Target: an SRPBCC family protein from Actinomycetes, shown as a sequence that may be one domain of it: MRIAAASTIDLPAREAWSLLTDWERQGAWMPATTVTAQETGDAGDADGRIEARTGIGPLTFRDPMLVTVWQPPRRCEVWHAGRIVRGPGAFTVEPTGPRQCRVTWQEDLDPPFGRIGRITLKVARPLARLGLWIALRRFNRYATRIRRGGR
Starting binder, an antibody Fv with heavy chain (H:) and light chain (L:), each numbered sequentially: VH: EVQLVESGGGLVQPGGSLRLSCAASGFDIDDYKMHWVRQAPGKGLEWVASIEELFEVTSYADSVKGRFTISADTSKNTAYLQMNSLRAEDTAVYYCARVDDESVRIGKYDYIRAADYWGQGTLVTVSS VL: DIQMTQSPSSLSASVGDRVTITCRASQSIDNELAWYQQKPGKAPKLLIYSASTLQSGVPSRFSGSRSGTDFTLTISSLQPEDFATYYCQQNYMIPYTFGQGTKVEIK

Structure prediction before any mutation:
């Protein structure tokens, strides 16, 4: 199931990219989210590994990700390798002016739990799109605050 | 086989309106960025508008902003350019084009980011 | 807006000649530049994307290169079918501007 959103970010593209890819600071604009990042350690074939944990206490969802495409300052793709969240995801940053860019975010996730999951995802798709858009709007507020108040 | 076929061009008076269509086959338009590009007689190419239907995002050249509207109907696999308040300087051949853009396509490592397929064009003449 | 300055505006050359067309961006566009060929009465055809990558089905006599904000299209051995107008376009950011074109005439 494909879920996609885009939003204008009030920063130059390279600054927005730098803040978006600061994985461990994602929790500053995504509440109840903690992100850990590490490299695999393989020279020449090193892939980034990212794990997001979203939730409160025992209601925490793990979202382990492998970085499958890394093309700074424009594009990052990941593969979600969790039990619940699985499939490719991507974001891009496109400059739209000297102090402005557009960020896109998309996910193409496998339905969890087979046929039942497919039906549930289709019904929830508009809400998931809204959720991605809200996250991008929260990112814009966070990014603007960092620019204004320092890092 | 990928094909793009423009239609809807013709003669229109200044201040008039016209709707162009771009029928696509061989691919789904919501998997690509679509452009309208125009060429005035004896002149160069000018980008006019773009749509990324996946994100519901449109963009316009300043020369047409507020007068032209790009849209798409995925059930008909067709893009449209609604042109209002037409002026003499809008006289041109209008092409639609497909772009394999990294923002829209996923799971691919080498994106073209350029217009790889074009229609034949449709002529719009704005004249009294 | 990013201006694309293309030169020359026209040229004449003989079959077999090496032809070079240049395009300069008014600011950095990374490698986000495409080259198109347009024959009279026809739609443009993509030749080169990402500054130097040859589109599938395009003859290997066409090549592209980049040096900073200067981009070059080269035809290593001009053929009669290469009579056309050539355009560069930046794909870095909106508006996606074209150069003014270079008309190549065969002597």
């Amino acid at each position: 199931m494909r879920i996609a959103a885009a939003s204008t970010i009030d920063l130059p593209a390279r600054e927005a990219w730098s803040l978006l890819t600061d994985w461990e600071r994602q929790g500053a604009w995504m509440p109840a989210t903690t992100v850990t990042a590490q490299e695999t350690g393989d020279a020449g074939d090193a892939d980034g590994r990212i794990e997001a944990r979203t939730g409160i206490g025992p209601l925490t969802f793990r979202d382990p990700m492998l970085v499958t495409v890394w093309q700074p300052p424009r594009r990052c793709e990941v593969w979600h390798a969790g039990r619940i969240v699985r499939g490719p995801g991507a974001f891009t940053v496109e400059p739209t002016g000297p102090r402005q860019c557009r960020v896109t975010w998309q996910e193409d996730l496998d339905p969890p739990f087979g046929r039942i999951g497919r039906i549930t995802l289709k019904v929830a798709r508009p809400l998931a799109r809204l959720g991605l858009w809200i996250a991008l709007r929260r990112f814009n507020r966070y990014a603007t605050r960092i620019r204004r108040g320092g890092r | 086989e990928v094909q793009l076929v423009e239609s809807g061009g013709g003669l229109v008076q200044p201040g008039g309106s016209l709707r162009l269509s771009c029928a696509a086959s061989g691919f789904d338009i919501d998997d690509y960025k679509m452009h309208w590009v125009r060429q005035a007689p004896g002149k160069g190419l000018e980008w006019v508008a773009s749509i990324e239907e996946l994100f519901e995002v449109t963009s316009y050249a300043d020369s047409v902003k507020g007068r032209f509207t790009i849209s798409a109907d995925t059930s008909k696999n067709t893009a449209y350019l609604q042109m209002n308040s037409l002026r003499a300087e809008d006289t041109a051949v209008y092409y639609c084009a497909r772009v394999d853009d990294e923002s829209v396509r996923i799971g691919k490592y080498d994106y073209i980011r350029a217009a790889d397929y074009w229609g034949q064009g449709t002529l719009v003449t704005v004249s009294s | 807006d990013i201006q694309m300055t293309q030169s020359p505006s026209s040229l004449s050359a003989s079959v077999g000649d090496r032809v070079t067309i240049t395009c300069r961006a008014s600011q950095s566009i990374d490698n986000e530049l495409a080259w198109y060929q347009q024959k009279p009465g026809k739609a443009p055809k993509l030749l080169i994307y990402s500054a130097s990558t040859l589109q599938s089905g395009v003859p290997s006599r066409f090549s592209g290169s980049r040096s900073g904000t200067d981009f070059t299209l080269t035809i290593s051995s001009l053929q009669p079918e290469d009579f056309a107008t050539y355009y560069c376009q930046q794909n870095y950011m909106i508006p996606y501007t074209f150069g003014q074109g270079t008309k190549v005439e065969i002597k």

Every structure and every change in binding described here was computed, not measured.

The first mutant carried the replacement L:D30F in CDR-L1, and its predicted affinity was flagged as sharply down. In the starting design, L:Asp30 formed a salt bridge with target Arg14, which lies in a helix. The model could not place the new phenylalanine reliably, so its contacts cannot be read. The likely reason for the loss is that phenylalanine has no charge to offer an arginine. The starting design remained the running best.

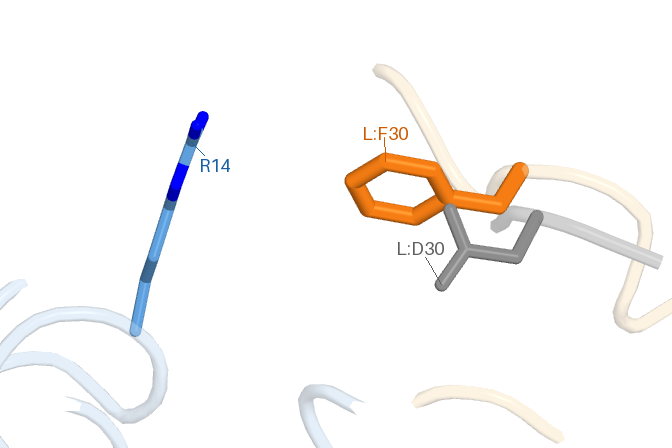
L:D30F beside target Arg14, with the old side chain in gray, the new one in orange and the target in blue. Throughout, dashed lines are the polar contacts of just the one model drawn; the text counts only contacts that most of the models share.

The next mutant was H:D31E, in CDR-H1. Per the model, binding moved neither up nor down relative to the running best. H:Asp31 had formed a salt bridge with target Arg2, on a strand; H:Glu31 only grazed that arginine. Glutamate keeps the negative charge, which may be why so little changed in the prediction despite the lost contact. The replacement was not kept.

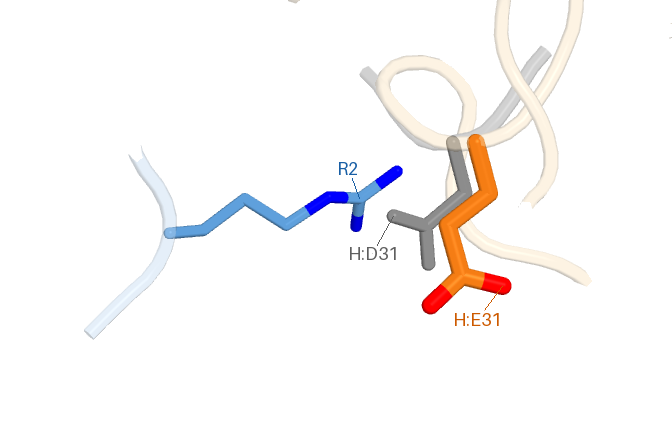
H:D31E beside target Arg2.

L:I94E placed an acid in CDR-L3, and in the computational screen it was predicted to strengthen binding. L:Ile94 had made only slight contact with target Pro95. L:Glu94 formed a salt bridge with target Arg102, although it also sat close to target Glu94, a like charge. H:Glu52 gave up its own salt bridge with Arg102, H:Lys33 no longer crowded that arginine, and L:Met93 gained packing on target Thr96. The gain probably came from giving Arg102 an opposite charge where isoleucine had none. L:Glu94 was carried forward.

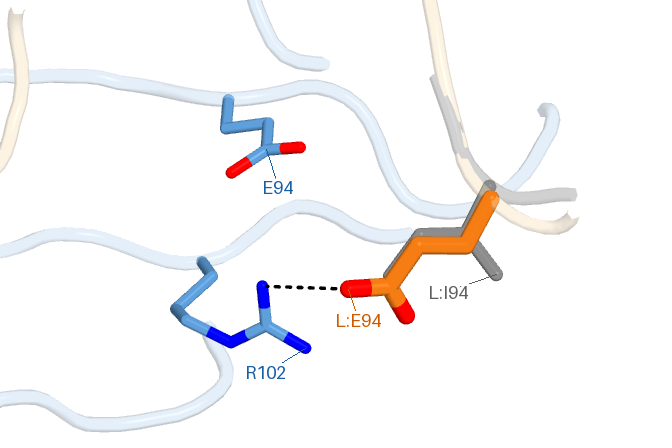
L:I94E beside target Glu94 and Arg102.

H:R113Y altered the CDR-H3 loop. Judged against the running best, this mutant's predicted hold on the target was far looser. H:Arg113 had sat close to target Arg74, an apparently unfavorable pairing of like charges, yet removing it brought no benefit. The tyrosine had no dependable position in the model, so the contacts do not explain the size of the loss. The running best was unchanged.

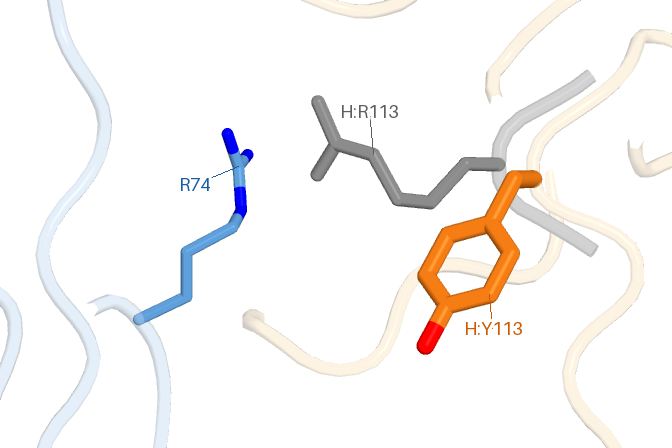
H:R113Y beside target Arg74.

H:L54G stripped a side chain from CDR-H2, and the replacement was predicted to decrease the binder's affinity for the target by a wide margin. H:Leu54 had packed against target Arg2 and Ala4. The glycine could not be placed with confidence, and it has no side chain with which to restore that hydrophobic contact, which is the probable reason for the loss. H:Leu54 stayed.

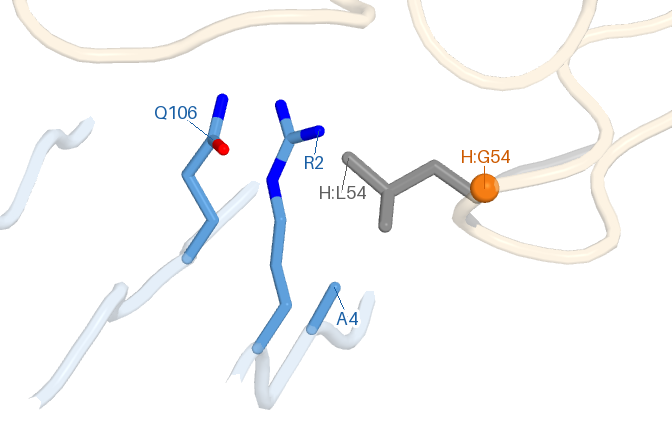
H:L54G laid onto the earlier design's pose, beside target Arg2, Ala4 and Gln106.

L:D30F was then tried again, this time alongside L:Glu94. According to the structural model, it decreased binding to the target. In this running best L:Asp30 only grazed Arg14, whereas L:Phe30 packed against it, and L:Glu32 gained a salt bridge with target Arg74. More contact therefore did not mean better predicted binding. Loss of the negative charge near Arg14 is again the likeliest reason, and L:Asp30 was retained.

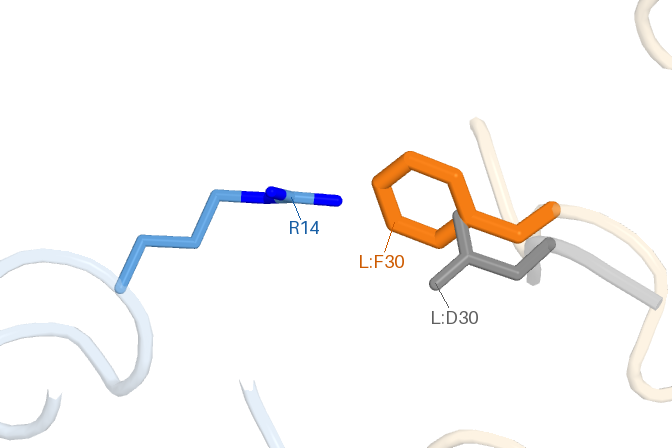
L:D30F, in the design that carries L:Glu94, beside target Arg14.

L:Y92R, in CDR-L3, came next, and its predicted affinity was flagged as down. Both the old tyrosine and the new arginine packed against target Pro95, so the listed contacts do not separate them. One plausible reason is charge: the replacement added a positive group to a surface already rich in arginine. L:Tyr92 stayed in the running best.

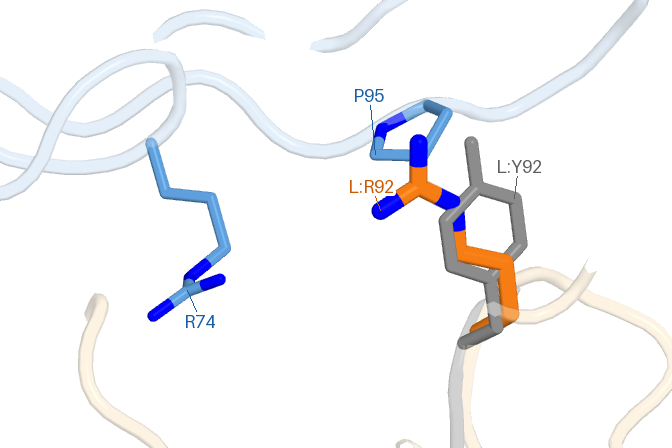
L:Y92R beside target Arg74 and Pro95.

With H:F55Y, in CDR-H2, binding per the model moved neither up nor down. H:Phe55 packed on target Ala4, Ala5, Ala6, Thr104 and Gln106. H:Tyr55 kept the packing on the first four and formed a hydrogen bond to Gln106. That polar gain may have been offset by the cost of bringing a hydroxyl group into a mostly nonpolar contact. The phenylalanine was kept.

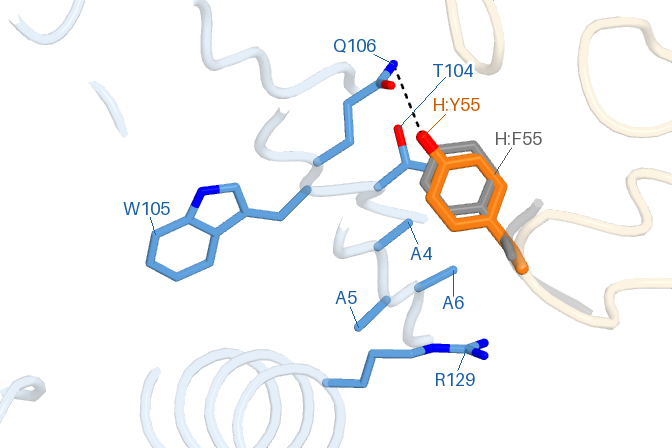
H:F55Y beside target Ala4, Ala5, Ala6, Thr104, Trp105, Gln106 and Arg129.

The next mutant paired H:V57G in CDR-H2 with H:S103G in CDR-H3, and its binding was predicted to be much weaker. H:Val57 had packed against target Arg102. H:Ser103 had packed against target Thr92 and Thr104, and its backbone had hydrogen-bonded to Gln106. Neither glycine was placed reliably. Both replacements removed a side chain that had made contact, a likely reason for the loss, but how it divides between them is unknown. Neither was kept.

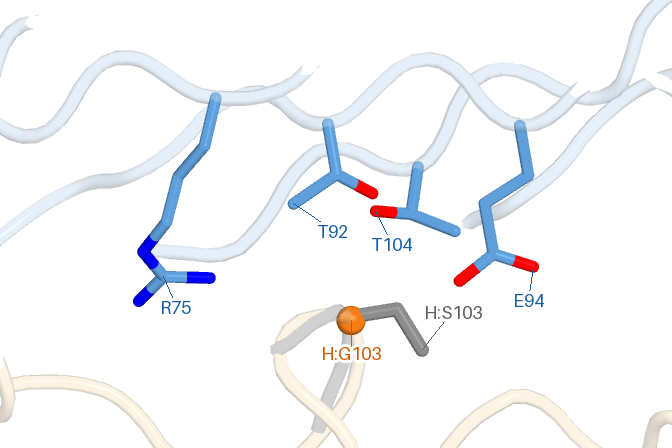
H:S103G, from the mutant that also carries H:V57G, beside target Arg75, Thr92, Glu94 and Thr104.

H:D31E returned, now joined by H:V104G in CDR-H3. Judged against the running best, the double mutant's predicted hold on the target was firmer. H:Glu31 again only grazed Arg2, but the neighboring H:Asp30 took up a salt bridge with it. The backbone of H:Val104 had hydrogen-bonded to Arg2 and Gln106, while H:Gly104 made only light contact with Gln106. H:Ile106 gained packing on target Glu77, and H:Ser103 lost its packing on Thr92 and its backbone bond to Gln106. Glycine's flexibility may have let the loop settle differently. H:D31E alone had been neutral in the starting design, but H:V104G was never tested alone, so the gain belongs to the pair. Both replacements were carried forward.

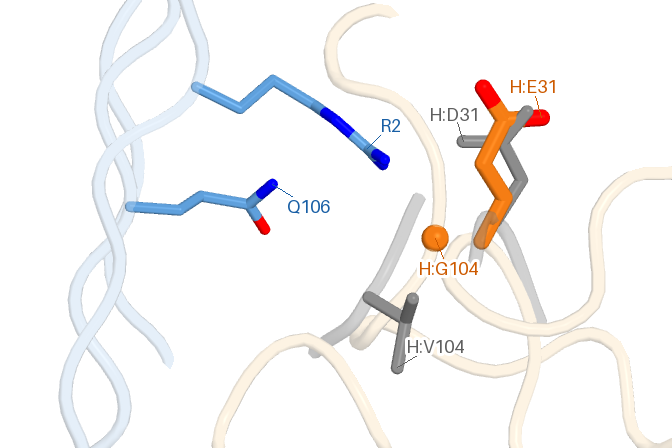
H:V104G and H:D31E beside target Arg2 and Gln106.

H:L54F, in CDR-H2, was not predicted to alter the binder's affinity for the target. H:Leu54 packed on Arg2 and Ala4, and its backbone hydrogen-bonded to target Arg129. H:Phe54 kept the packing, extended it to Gln106 and lost the backbone bond. Both side chains are large and hydrophobic, which may explain the even result. Leucine remained.

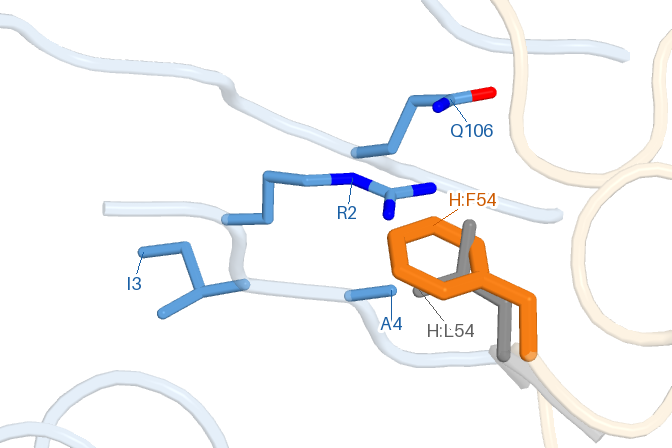
H:L54F beside target Arg2, Ile3, Ala4 and Gln106.

H:R113S revisited CDR-H3, and according to the structural model it decreased binding to the target. In the running best H:Arg113 packed against Arg74 despite their like charges; H:Ser113 made no lasting contact. L:Glu32 gained a salt bridge with Arg74, and H:Glu31 replaced H:Asp30 as the partner of Arg2, while H:Glu102 lost its packing on Arg74. Serine is probably too short to replace the arginine's packing. H:Arg113 was kept.

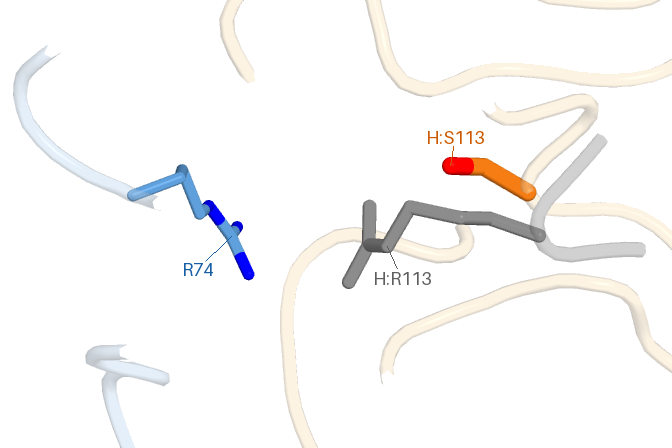
H:R113S beside target Arg74.

For H:E102D, also in CDR-H3, the predicted affinity was flagged as flat. H:Glu102 packed on target Arg74 and Arg75, formed a salt bridge with Arg74 and made a backbone hydrogen bond to Arg75. H:Asp102 kept only the packing on Arg75, perhaps because its side chain is shorter. H:Asp30 also lost its salt bridge with Arg2, and L:Met93 its packing on Thr96, while H:Ser103 regained a backbone bond to Gln106. These losses evidently counted for little in the prediction. The running best kept its glutamate.

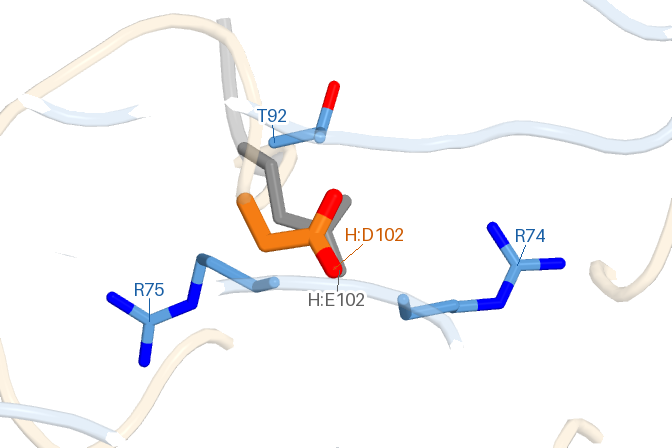
H:E102D beside target Arg74, Arg75 and Thr92.

H:V57F in CDR-H2 was combined with H:Y111M in CDR-H3, and per the model binding moved sharply downward relative to the running best. H:Phe57 still packed on Arg102. H:Tyr111 had hydrogen-bonded to Arg75 and Glu77; H:Met111 only packed on Arg75. L:Glu94 lost its salt bridge with Arg102, which H:Lys33 now approached with like charge, although L:Glu32 and the backbone of L:Tyr92 gained bonds to Arg74. Methionine cannot replace tyrosine's hydrogen bonds, a probable part of the loss, but the two replacements were not separated. Neither was kept.

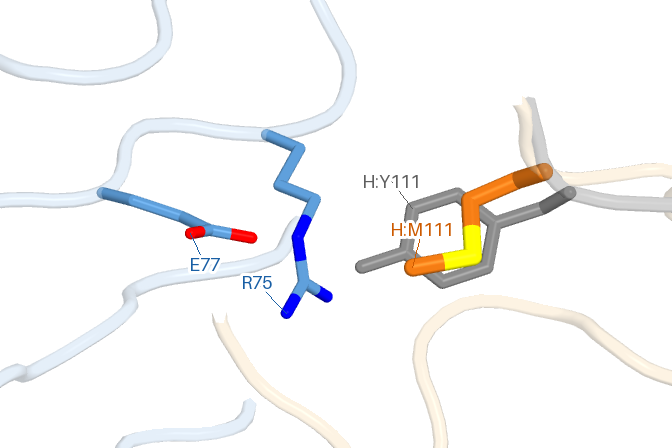
H:Y111M, from the mutant that also carries H:V57F, beside target Arg75 and Glu77.

The following mutant joined H:E31D to H:L54F, and in the screen it was predicted to leave binding unchanged. H:Asp31 regained the salt bridge with Arg2 just as H:Asp30 lost its own, so one acid stood in for another. H:Phe54 packed on Arg2, Ala4 and Gln106, again without leucine's backbone bond to Arg129. The like-for-like chemistry at both positions fits the flat result. The running best kept H:Glu31 and H:Leu54.

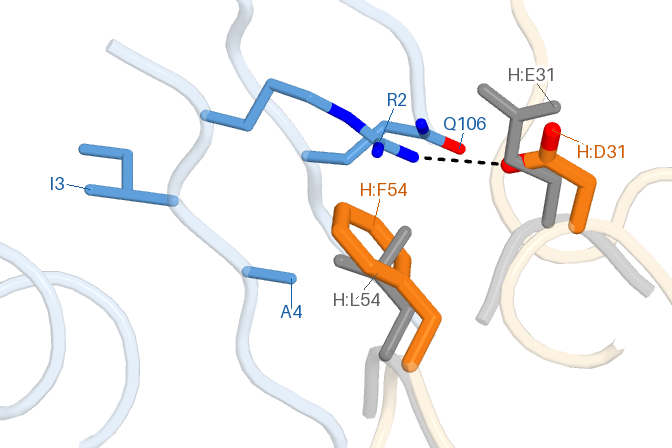
H:L54F and H:E31D beside target Arg2, Ile3, Ala4 and Gln106.

H:E102G removed the CDR-H3 acid altogether. Judged against the running best, its predicted hold on the target was firmer. The glutamate's packing and its salt bridge with Arg74 disappeared, but the backbone of H:Gly102 hydrogen-bonded to Arg75 and Gln106. L:Glu32 formed a salt bridge with Arg74, and the backbone of L:Tyr92 bonded to the same arginine. Some packing by H:Leu54 and L:Met93 was lost. The light chain's acid probably made the heavy chain's dispensable. H:Gly102 was carried forward.

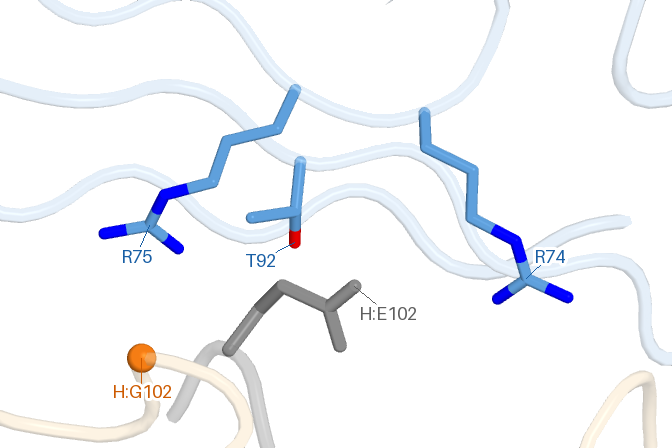
H:E102G beside target Arg74, Arg75 and Thr92.

H:V57T in CDR-H2 was paired with H:G107F in CDR-H3, and the two together were predicted to decrease the binder's affinity for the target. H:Val57 had packed on Arg102; H:Thr57 merely grazed Ala6 and Arg102. The backbone of H:Gly107 had hydrogen-bonded to Glu77, which H:Phe107 only grazed. Phenylalanine's bulk may have disturbed that close backbone approach, but the pair leaves each contribution unresolved. Neither replacement was kept.

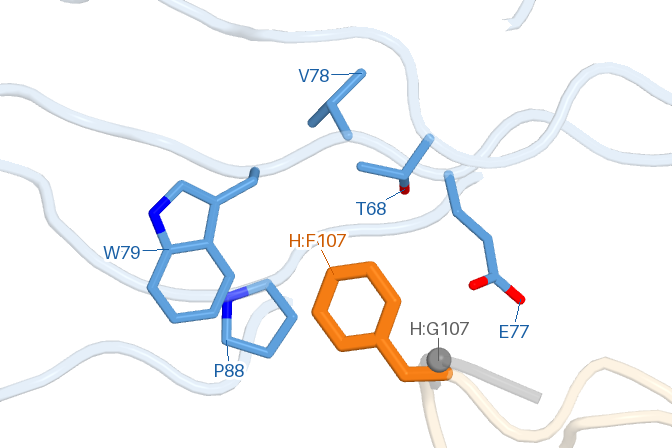
H:G107F, from the mutant that also carries H:V57T, beside target Thr68, Glu77, Val78, Trp79 and Pro88.

The overall best design therefore carried H:D31E, H:E102G, H:V104G and L:I94E, and its binding was predicted to be far stronger than that of the starting design: VH: EVQLVESGGGLVQPGGSLRLSCAASGFDIDEYKMHWVRQAPGKGLEWVASIEELFEVTSYADSVKGRFTISADTSKNTAYLQMNSLRAEDTAVYYCARVDDGSGRIGKYDYIRAADYWGQGTLVTVSS VL: DIQMTQSPSSLSASVGDRVTITCRASQSIDNELAWYQQKPGKAPKLLIYSASTLQSGVPSRFSGSRSGTDFTLTISSLQPEDFATYYCQQNYMEPYTFGQGTKVEIK

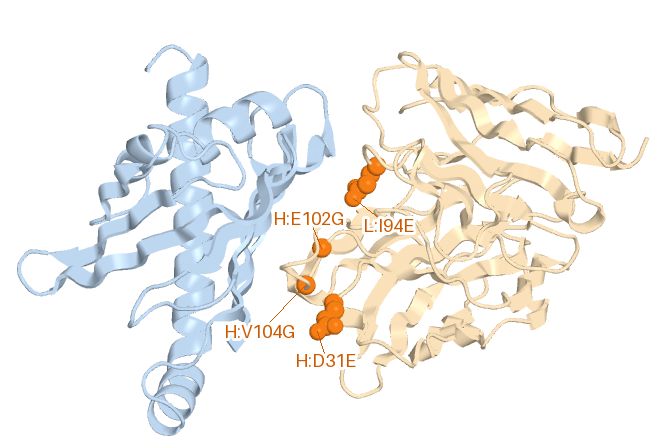
The whole complex, with the target in pale blue, the binder in pale orange and the side chains that differ from the start as orange spheres.

What this target wants, as far as the predictions show, is acids placed opposite its arginines. They favor L:Asp30 near Arg14, L:Glu94 against Arg102 and L:Glu32 against Arg74. An acid is also modelled against Arg2, where H:Asp30 or residue H:31 can serve. More acid is not always better: at H:102, aspartate was neutral and glycine was favored.

Beside these charges, CDR-H2 supplies hydrophobic contact. Position H:54 needs a large nonpolar side chain, leucine or phenylalanine, and glycine should be avoided. H:55 suits an aromatic residue, with or without a hydroxyl. H:Val57 is best left alone, though every change there was tested with a second one.

In CDR-H3, the predictions favor keeping H:Arg113, despite its closeness to Arg74, and provisionally H:Tyr111, H:Ser103 and H:Gly107, which were changed only in pairs. Glycine at H:104 was favored together with H:D31E. In CDR-L3, L:Tyr92 is preferred to arginine. Above all, the predictions advise against giving up an acid that faces Arg14 merely to gain packing.